The starting design is a nanobody directed at a DUF541 domain-containing protein from Thermoplasmata.

Target sequence: MDKTITVTGSGTAYATPDAAVVNGEIIGTVADYSEAVRSSAEALTSIRKSIGEAGFDMDDLKTTNFSVDTVYKNGSAGTAEFAGYRYMHGISITTDADGESLGRLLQALTSCSQAPEFRVSYIVRDPSEPMREARQAAVKDAKHRARELALAADVKLGGIVSISYASNNCSVSPRARMFSAMAVDAVPKDAEFHDSVTIQWEII

Starting nanobody: QVQLQESGGGLVQAGGSLRLSCAASGSVFSKSLMGWYRQAPGKQREFVAISISGLIIYAGSVKGRFTISRDNAKNTVYLQMNSLEPEDTAVYYCNVATKRGSYWGQGTQVTVSA

Co-folded model of the target and the binder:
Amino acid sequence: MDKTITVTGSGTAYATPDAAVVNGEIIGTVADYSEAVRSSAEALTSIRKSIGEAGFDMDDLKTTNFSVDTVYKNGSAGTAEFAGYRYMHGISITTDADGESLGRLLQALTSCSQAPEFRVSYIVRDPSEPMREARQAAVKDAKHRARELALAADVKLGGIVSISYASNNCSVSPRARMFSAMAVDAVPKDAEFHDSVTIQWEII
Amino acid sequence: QVQLQESGGGLVQAGGSLRLSCAASGSVFSKSLMGWYRQAPGKQREFVAISISGLIIYAGSVKGRFTISRDNAKNTVYLQMNSLEPEDTAVYYCNVATKRGSYWGQGTQVTVSA
Repeated sequence: MDKTITVTGSGTAYATPDAAVVNGEIIGTVADYSEAVRSSAEALTSIRKSIGEAGFDMDDLKTTNFSVDTVYKNGSAGTAEFAGYRYMHGISITTDADGESLGRLLQALTSCSQAPEFRVSYIVRDPSEPMREARQAAVKDAKHRARELALAADVKLGGIVSISYASNNCSVSPRARMFSAMAVDAVPKDAEFHDSVTIQWEII
Repeated sequence: QVQLQESGGGLVQAGGSLRLSCAASGSVFSKSLMGWYRQAPGKQREFVAISISGLIIYAGSVKGRFTISRDNAKNTVYLQMNSLEPEDTAVYYCNVATKRGSYWGQGTQVTVSA
């Protein structure tokens, strides 16, 4: 049986967000189900028109989900009475992270008659370089740890036996802003990219 | 309907400070977008700052020098302008965006001399 050292290395890289994603929900309550679909479509059309007038591409507004739930209200003697259908239509649009672009978009969204409730997240459009850097750092960390272990154990590292890496090992810490009672300057923090790798060496 | 009245403009030397106020009459919710825009002679109106539901956004040219704040009890938005430069010379407009539409004030002149 071969003697081995197995280590997991981790690495981190950073990148400055260059885009903002506005995720919103169009919400309304109507008397019947088919009316929910029509009302949601009318609201979406209004929102698209508003962002188009503000200089955005209307086709950049994407639908993310759609749901309809039954709503009840208190009736006579405390009974529940049917109050309609509540629709929730998720939308998303991405713009440049600068204040001028995001401010123009938010003004357009809030000026619609059925303005969505929204949140803003800052992202890196192309994460390939920071993800590569994090992966390289993870490999270097694994090699360093293996050398430390070999030295402490009074053995020598041999060849690499295996490298184990899952396709979803790299993670990113996205910055999302939820609206709150406290006013906060929306300055994007660097996105943090984490990766890990497990490497097995022979020892001599 | 919403009517807006700006005040606090004037003439100031470079490096100086001014505080703009915009009082809104009518119904304004604490979640409405309130903000400041400016227009220099011969230029298009440009974004300065907005405040909506605790989110504050500045134009890059004023970030770190200008501060937006609001007093929802008084339906008033403020713009504290520090370290003023001649390039900040413009008419400053207050904006409120609601579900019923976007409302603008008449503007207040800010002039920054070298």

Numbering is sequential along each chain, not by an antibody scheme. All structures and outcomes here are computational predictions, and real binding may differ.

The nanobody lies across a target helix spanning G99 to S111. Its L33, F47, I50, I57 and A97 rest on this helix, while its Y37, N95 and S102 hydrogen-bond to target Q107. CDR2 also reaches F118 on a target strand and forms backbone hydrogen bonds with the target loop at S180, V184 and A186. Each candidate is compared with the parent sequence, the best design up to that point. Mutations always refer to the nanobody.

## Candidate 1: S53R+I57V

In CDR2, S53 lies against target F179 and shares a backbone hydrogen bond with S180, while I57 contacts target G99 and L102. Predicted binding is improved, and both mutations enter the parent sequence. R53 forms a salt bridge with target E117 and leans on F118. V57 keeps the helix contacts, although nanobody I56 leaves target A183. The new charge pair plausibly helps, but neither mutation is tested alone.

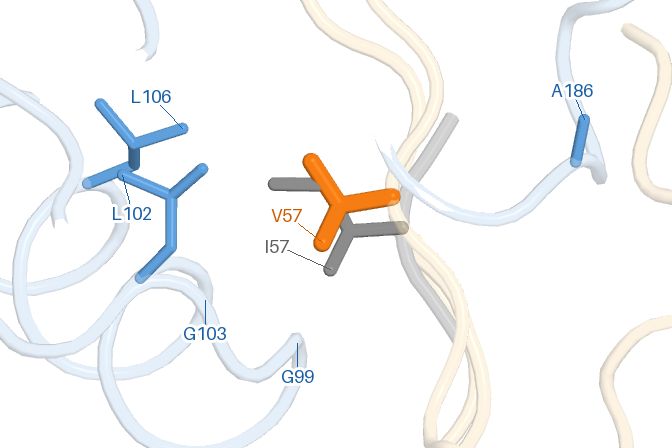
I57V near target G99, L102 and L106, with the old side chain in gray, the new one in orange and target residues in blue. These views use one predicted model apiece and draw its polar contacts as dashes; some don't hold up in repeat predictions, and the text doesn't count them.

## Candidate 2: R53N+L55Y

R53 engages target E117 and F118, and its CDR2 neighbor L55 touches target V120. Predicted binding is essentially unchanged, so the parent stays. N53 loses the salt bridge and only grazes F118, whereas Y55 covers target F118, R119 and V120 and hydrogen-bonds to the V120 backbone. The gain may offset the loss.

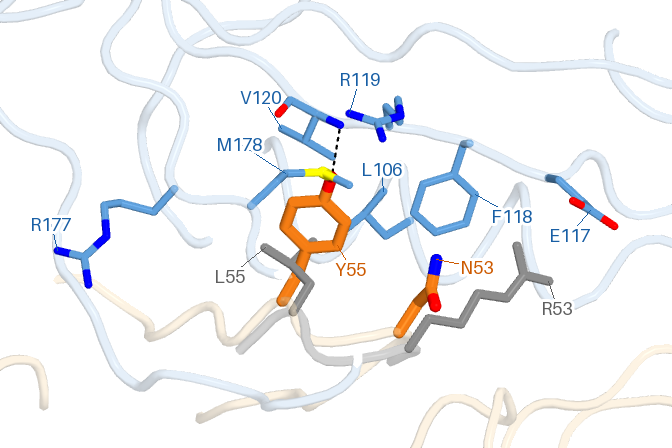
R53N and L55Y beside target E117, F118, R119 and V120.

## Candidate 3: N95H+T98V+K99Y

In CDR3, N95 hydrogen-bonds to target Q107, T98 brushes T110 and S111, and K99 contacts S113. Predicted binding is sharply reduced, and the mutations are discarded. No reliable binding arrangement emerges. Disturbing the bond to Q107 is one possible cause, but the three effects cannot be separated.

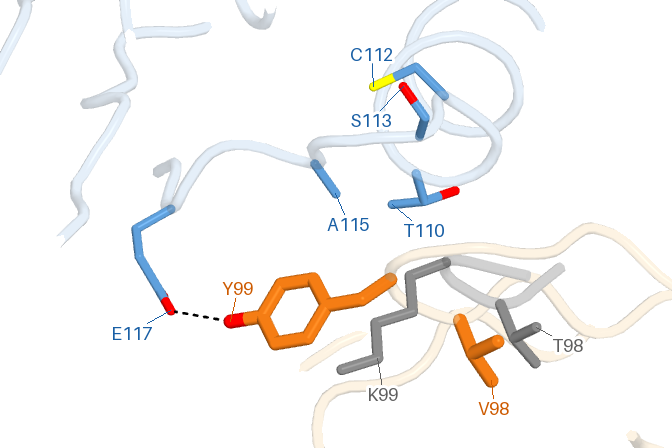
T98V and K99Y near target T110, S113 and A115.

## Candidate 4: V57G

V57 sits against G99 and L102 of the target helix. With glycine here, predicted binding is greatly reduced, and valine is kept. The variant has no dependable placement on the target. Removing the side chain probably leaves a hydrophobic gap and may also loosen CDR2.

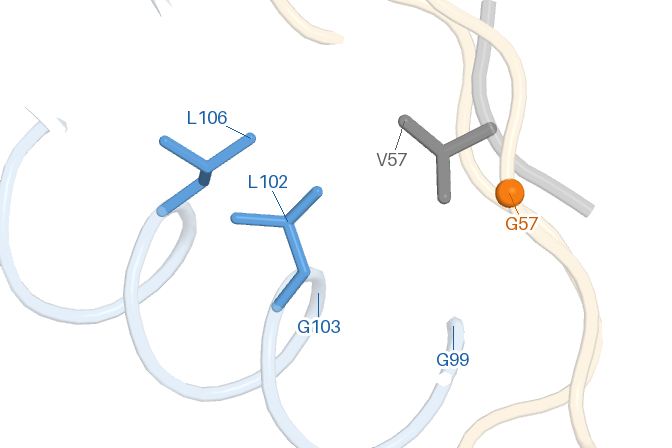
V57G opposite target G99, L102, G103 and L106.

## Candidate 5: I52F

I52 of CDR2 contacts target T110 and F118. The mutation leaves predicted binding about unchanged and is not adopted. F52 meets both residues only lightly. Nanobody K99 gains a hydrogen bond to the target A115 backbone, while L33 loses contact with target Q107. The larger ring seems to be accommodated without improving the fit.

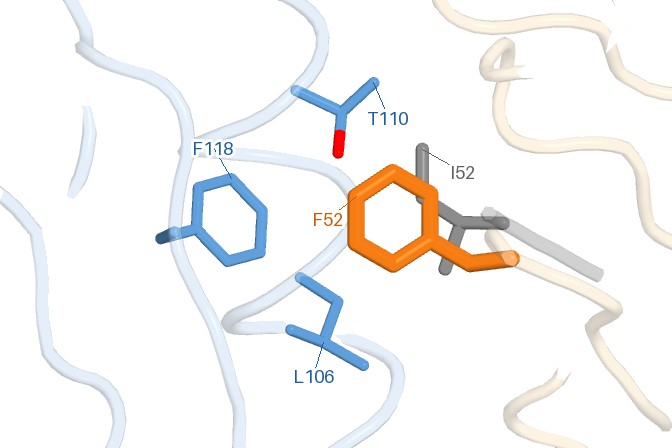
I52F beside target L106, T110 and F118.

## Candidate 6: I56T+A97F+K99S

I56 in CDR2 skims target V184, while A97 and K99 in CDR3 rest on target T110 and S113, respectively. Predicted binding is strongly reduced, and the parent is retained. The complex is too uncertain to assign contacts. Phenylalanine may crowd the helix where alanine fits, though the other mutations could also contribute.

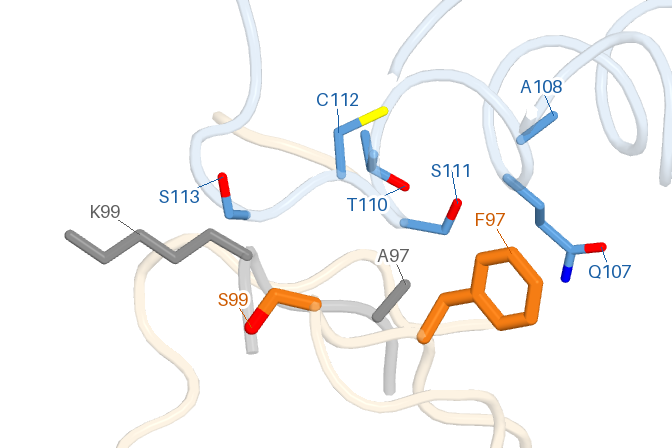
A97F and K99S near target Q107, T110, S111 and S113.

## Candidate 7: I52L+R53K+L55F

Within CDR2, I52 touches target T110 and F118, R53 engages E117 and F118, and L55 meets V120. Predicted binding is effectively unchanged, and nothing is carried forward. L52 retains F118, K53 preserves the salt bridge, and F55 reaches target L102, L106, V120, Y122 and A186. Its broader hydrophobic contact may merely compensate for what positions 52 and 53 give up.

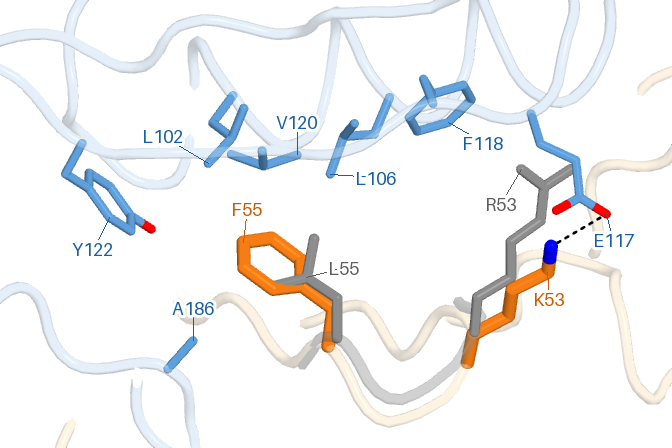
R53K and L55F among target L102, L106, E117, V120 and Y122.

## Candidate 8: L33I

L33 of CDR1 lies on target L106, Q107 and T110. Predicted binding is severely reduced, so leucine remains. No trustworthy complex is obtained. Since the two residues are similar in size and hydrophobicity, shape is the likely issue: isoleucine branches closer to the backbone and may fit poorly against the helix.

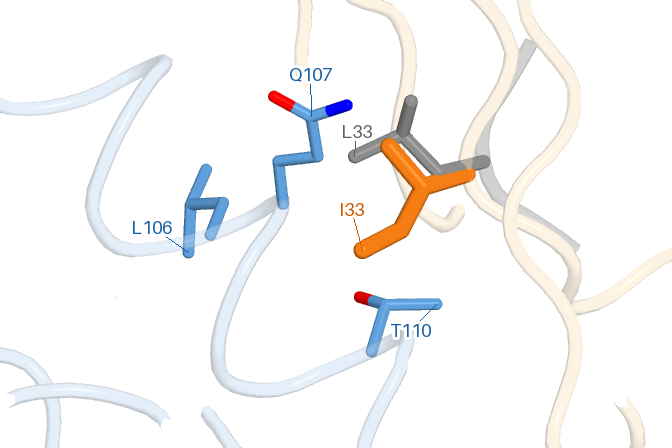
L33I, overlaid on the parent's pose, with target L106, Q107 and T110.

## Candidate 9: I52V+T98N+K99R

I52 contacts target T110 and F118, T98 lightly touches T110 and S111, and K99 rests on S113. Together the mutations improve predicted binding, and all three join the parent sequence. V52 keeps F118, N98 brushes target T110, S111 and C112, and R99 stays on S113. Nanobody I56 regains target A183, while A97 eases away from T110. These small shifts do not clearly explain the gain or single out one mutation.

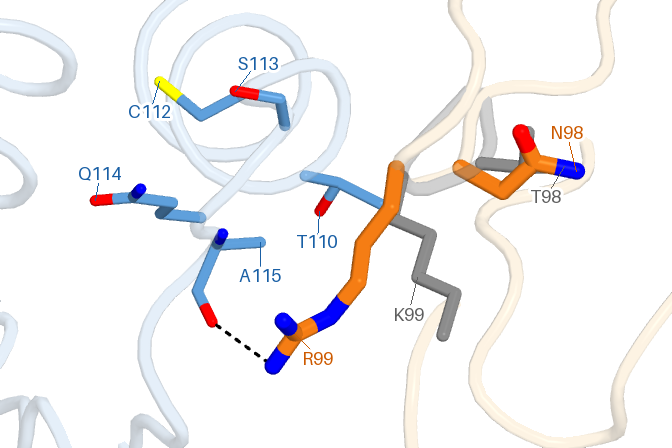
T98N and K99R near target T110, C112, S113 and A115.

## Candidate 10: L33H+I56S+A97M

L33 now contacts target Q107 and T110, I56 rests on A183, and A97 just reaches Q107, T110 and S111. Predicted binding is markedly reduced, and the set is dropped. Its position on the target is unresolved. The loss fits the sensitivity already seen at position 33, although a polar residue at 56 or a longer one at 97 may matter too.

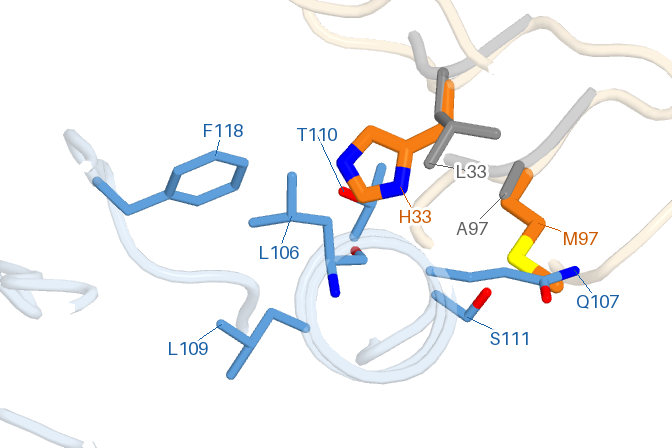
L33H and A97M, overlaid on the parent's pose, near target Q107, T110 and S111.

## Candidate 11: A59L

A59, at the end of CDR2, sits against target E100. Leucine reduces predicted binding, so alanine stays. L59 makes no stable target contact, and the backbone of nanobody G60 loses its hydrogen bond to E100. The bulkier side chain probably disrupts this close approach.

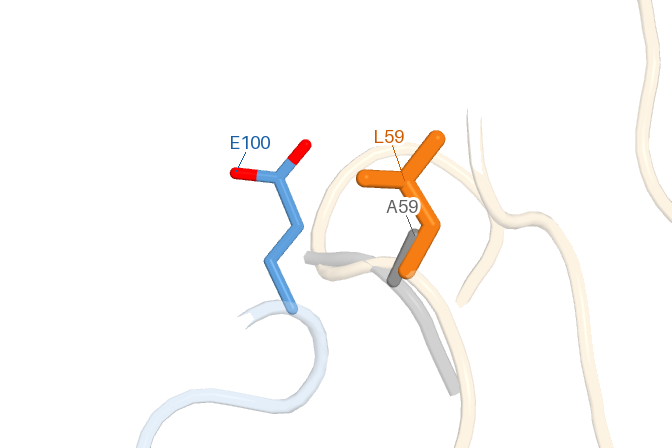
A59L next to target E100.

## Candidate 12: I56M+Y58I

In CDR2, I56 contacts target A183, and Y58 grazes target G99 and D185. Predicted binding is largely unchanged, and the parent stands. M56 lightly touches target A183 and V184, I58 skims G99 and V184, and nanobody R53 adds packing against E117. This loosely contacting edge appears to tolerate other hydrophobic side chains.

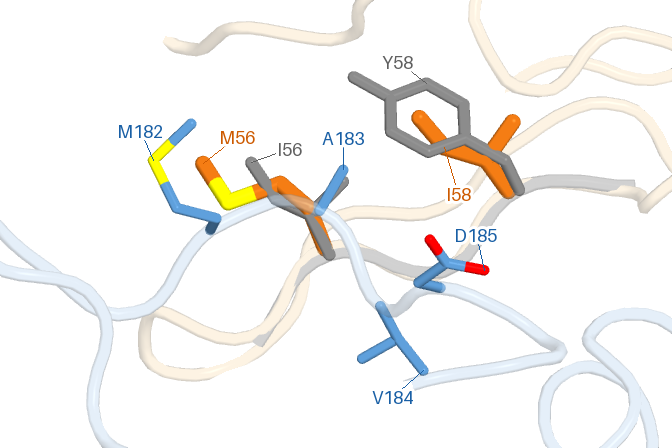
I56M and Y58I along target M182, A183, V184 and D185.

## Candidate 13: G54R+V57H

G54 in CDR2 is in slight contact with target V184, and V57 lies on G99 and L102. The pair greatly reduces predicted binding and is not kept. R54 finds no steady partner, and H57 retains only L102. Nanobody A97 regains target T110, but L33 loses Q107, I50 loses G103, and R53 loses a hydrogen bond to the P116 backbone. A polar ring at 57 or the loss of glycine's flexibility at 54 may unsettle the fit.

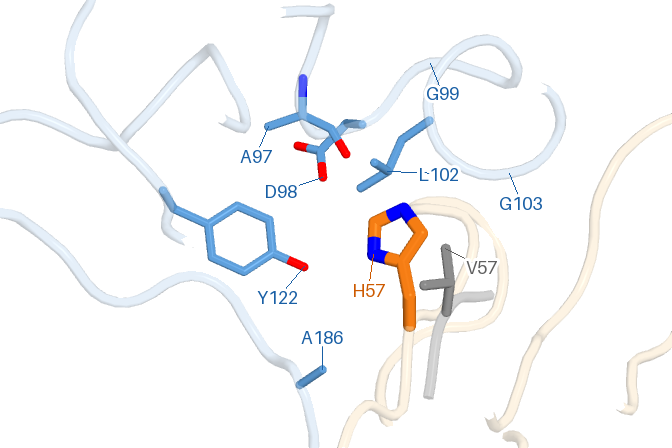
V57H facing target G99, L102 and G103.

## Candidate 14: L33R+R53N+S102Y

L33 contacts target Q107 and T110, while R53 engages P116, E117 and F118. In CDR3, S102 hydrogen-bonds to target Q107. Predicted binding is heavily reduced, leaving the parent in place. No convincing binding mode remains. Because R53N was tolerated alongside L55Y, the larger residues beside Q107 are the likelier causes, although here nothing replaces the lost salt bridge.

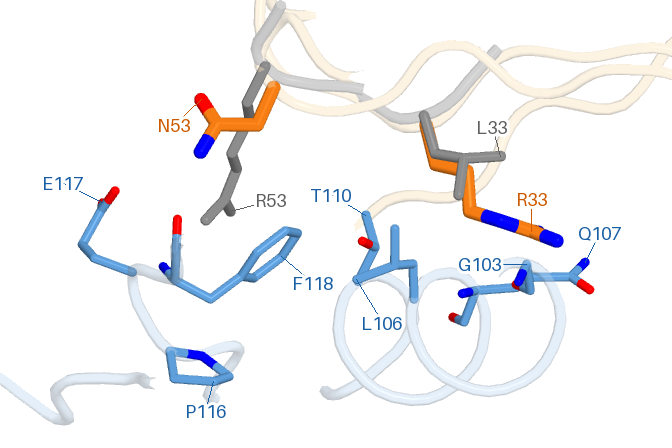
L33R and R53N, overlaid on the parent's pose, near target Q107, T110, E117 and F118.

## Candidate 15: F29S

F29 in CDR1 has no persistent contact with the target. Predicted binding is improved by the change to serine, which is retained. S29 makes no steady contact either, so direct interactions do not explain the gain. An effect on the conformation of CDR1 is possible.

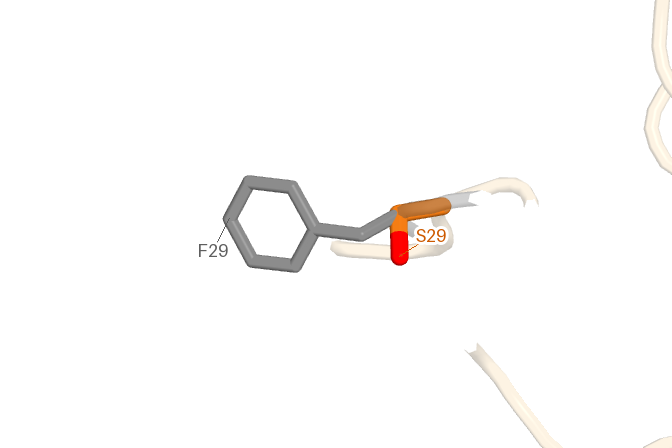
F29S, with no target residue near enough to be drawn.

## The resulting design

The best design carries F29S+I52V+S53R+I57V+T98N+K99R. Its predicted binding is greatly improved over the start, with moderate confidence in the modelled interface.

Final nanobody: QVQLQESGGGLVQAGGSLRLSCAASGSVSSKSLMGWYRQAPGKQREFVAISVRGLIVYAGSVKGRFTISRDNAKNTVYLQMNSLEPEDTAVYYCNVANRRGSYWGQGTQVTVSA

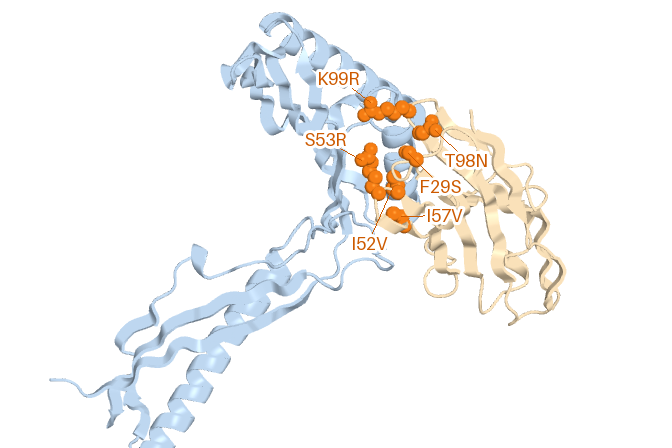
The final complex, with the target in pale blue, the nanobody in pale orange and side chains that differ from the start as orange spheres.

## What the target asks of a binder

The predictions favor a close fit along the target helix, with leucine at nanobody position 33 and a compact hydrophobic residue at 57, supported by F47 and I50. Alanine at 59 appears to let the G60 backbone reach target E100. Nanobody Y37, N95 and S102 supply hydrogen bonds to target Q107, though none is tested alone.

Beside the helix, target E117 suits positive side chains and pairs with nanobody K31 and R53 in the final model. Nanobody R99 rests on target S113 and hydrogen-bonds to the A115 backbone. Positions 52, 55, 56 and 58 accept varied hydrophobic or aromatic residues, and serine is preferred to phenylalanine at 29.

The predictions argue against isoleucine at 33, glycine at 57 and leucine at 59. On the weaker evidence of combined mutations, they also disfavor polar residues at 33, 56 and 57, and larger side chains at 54, 95, 97 and 102.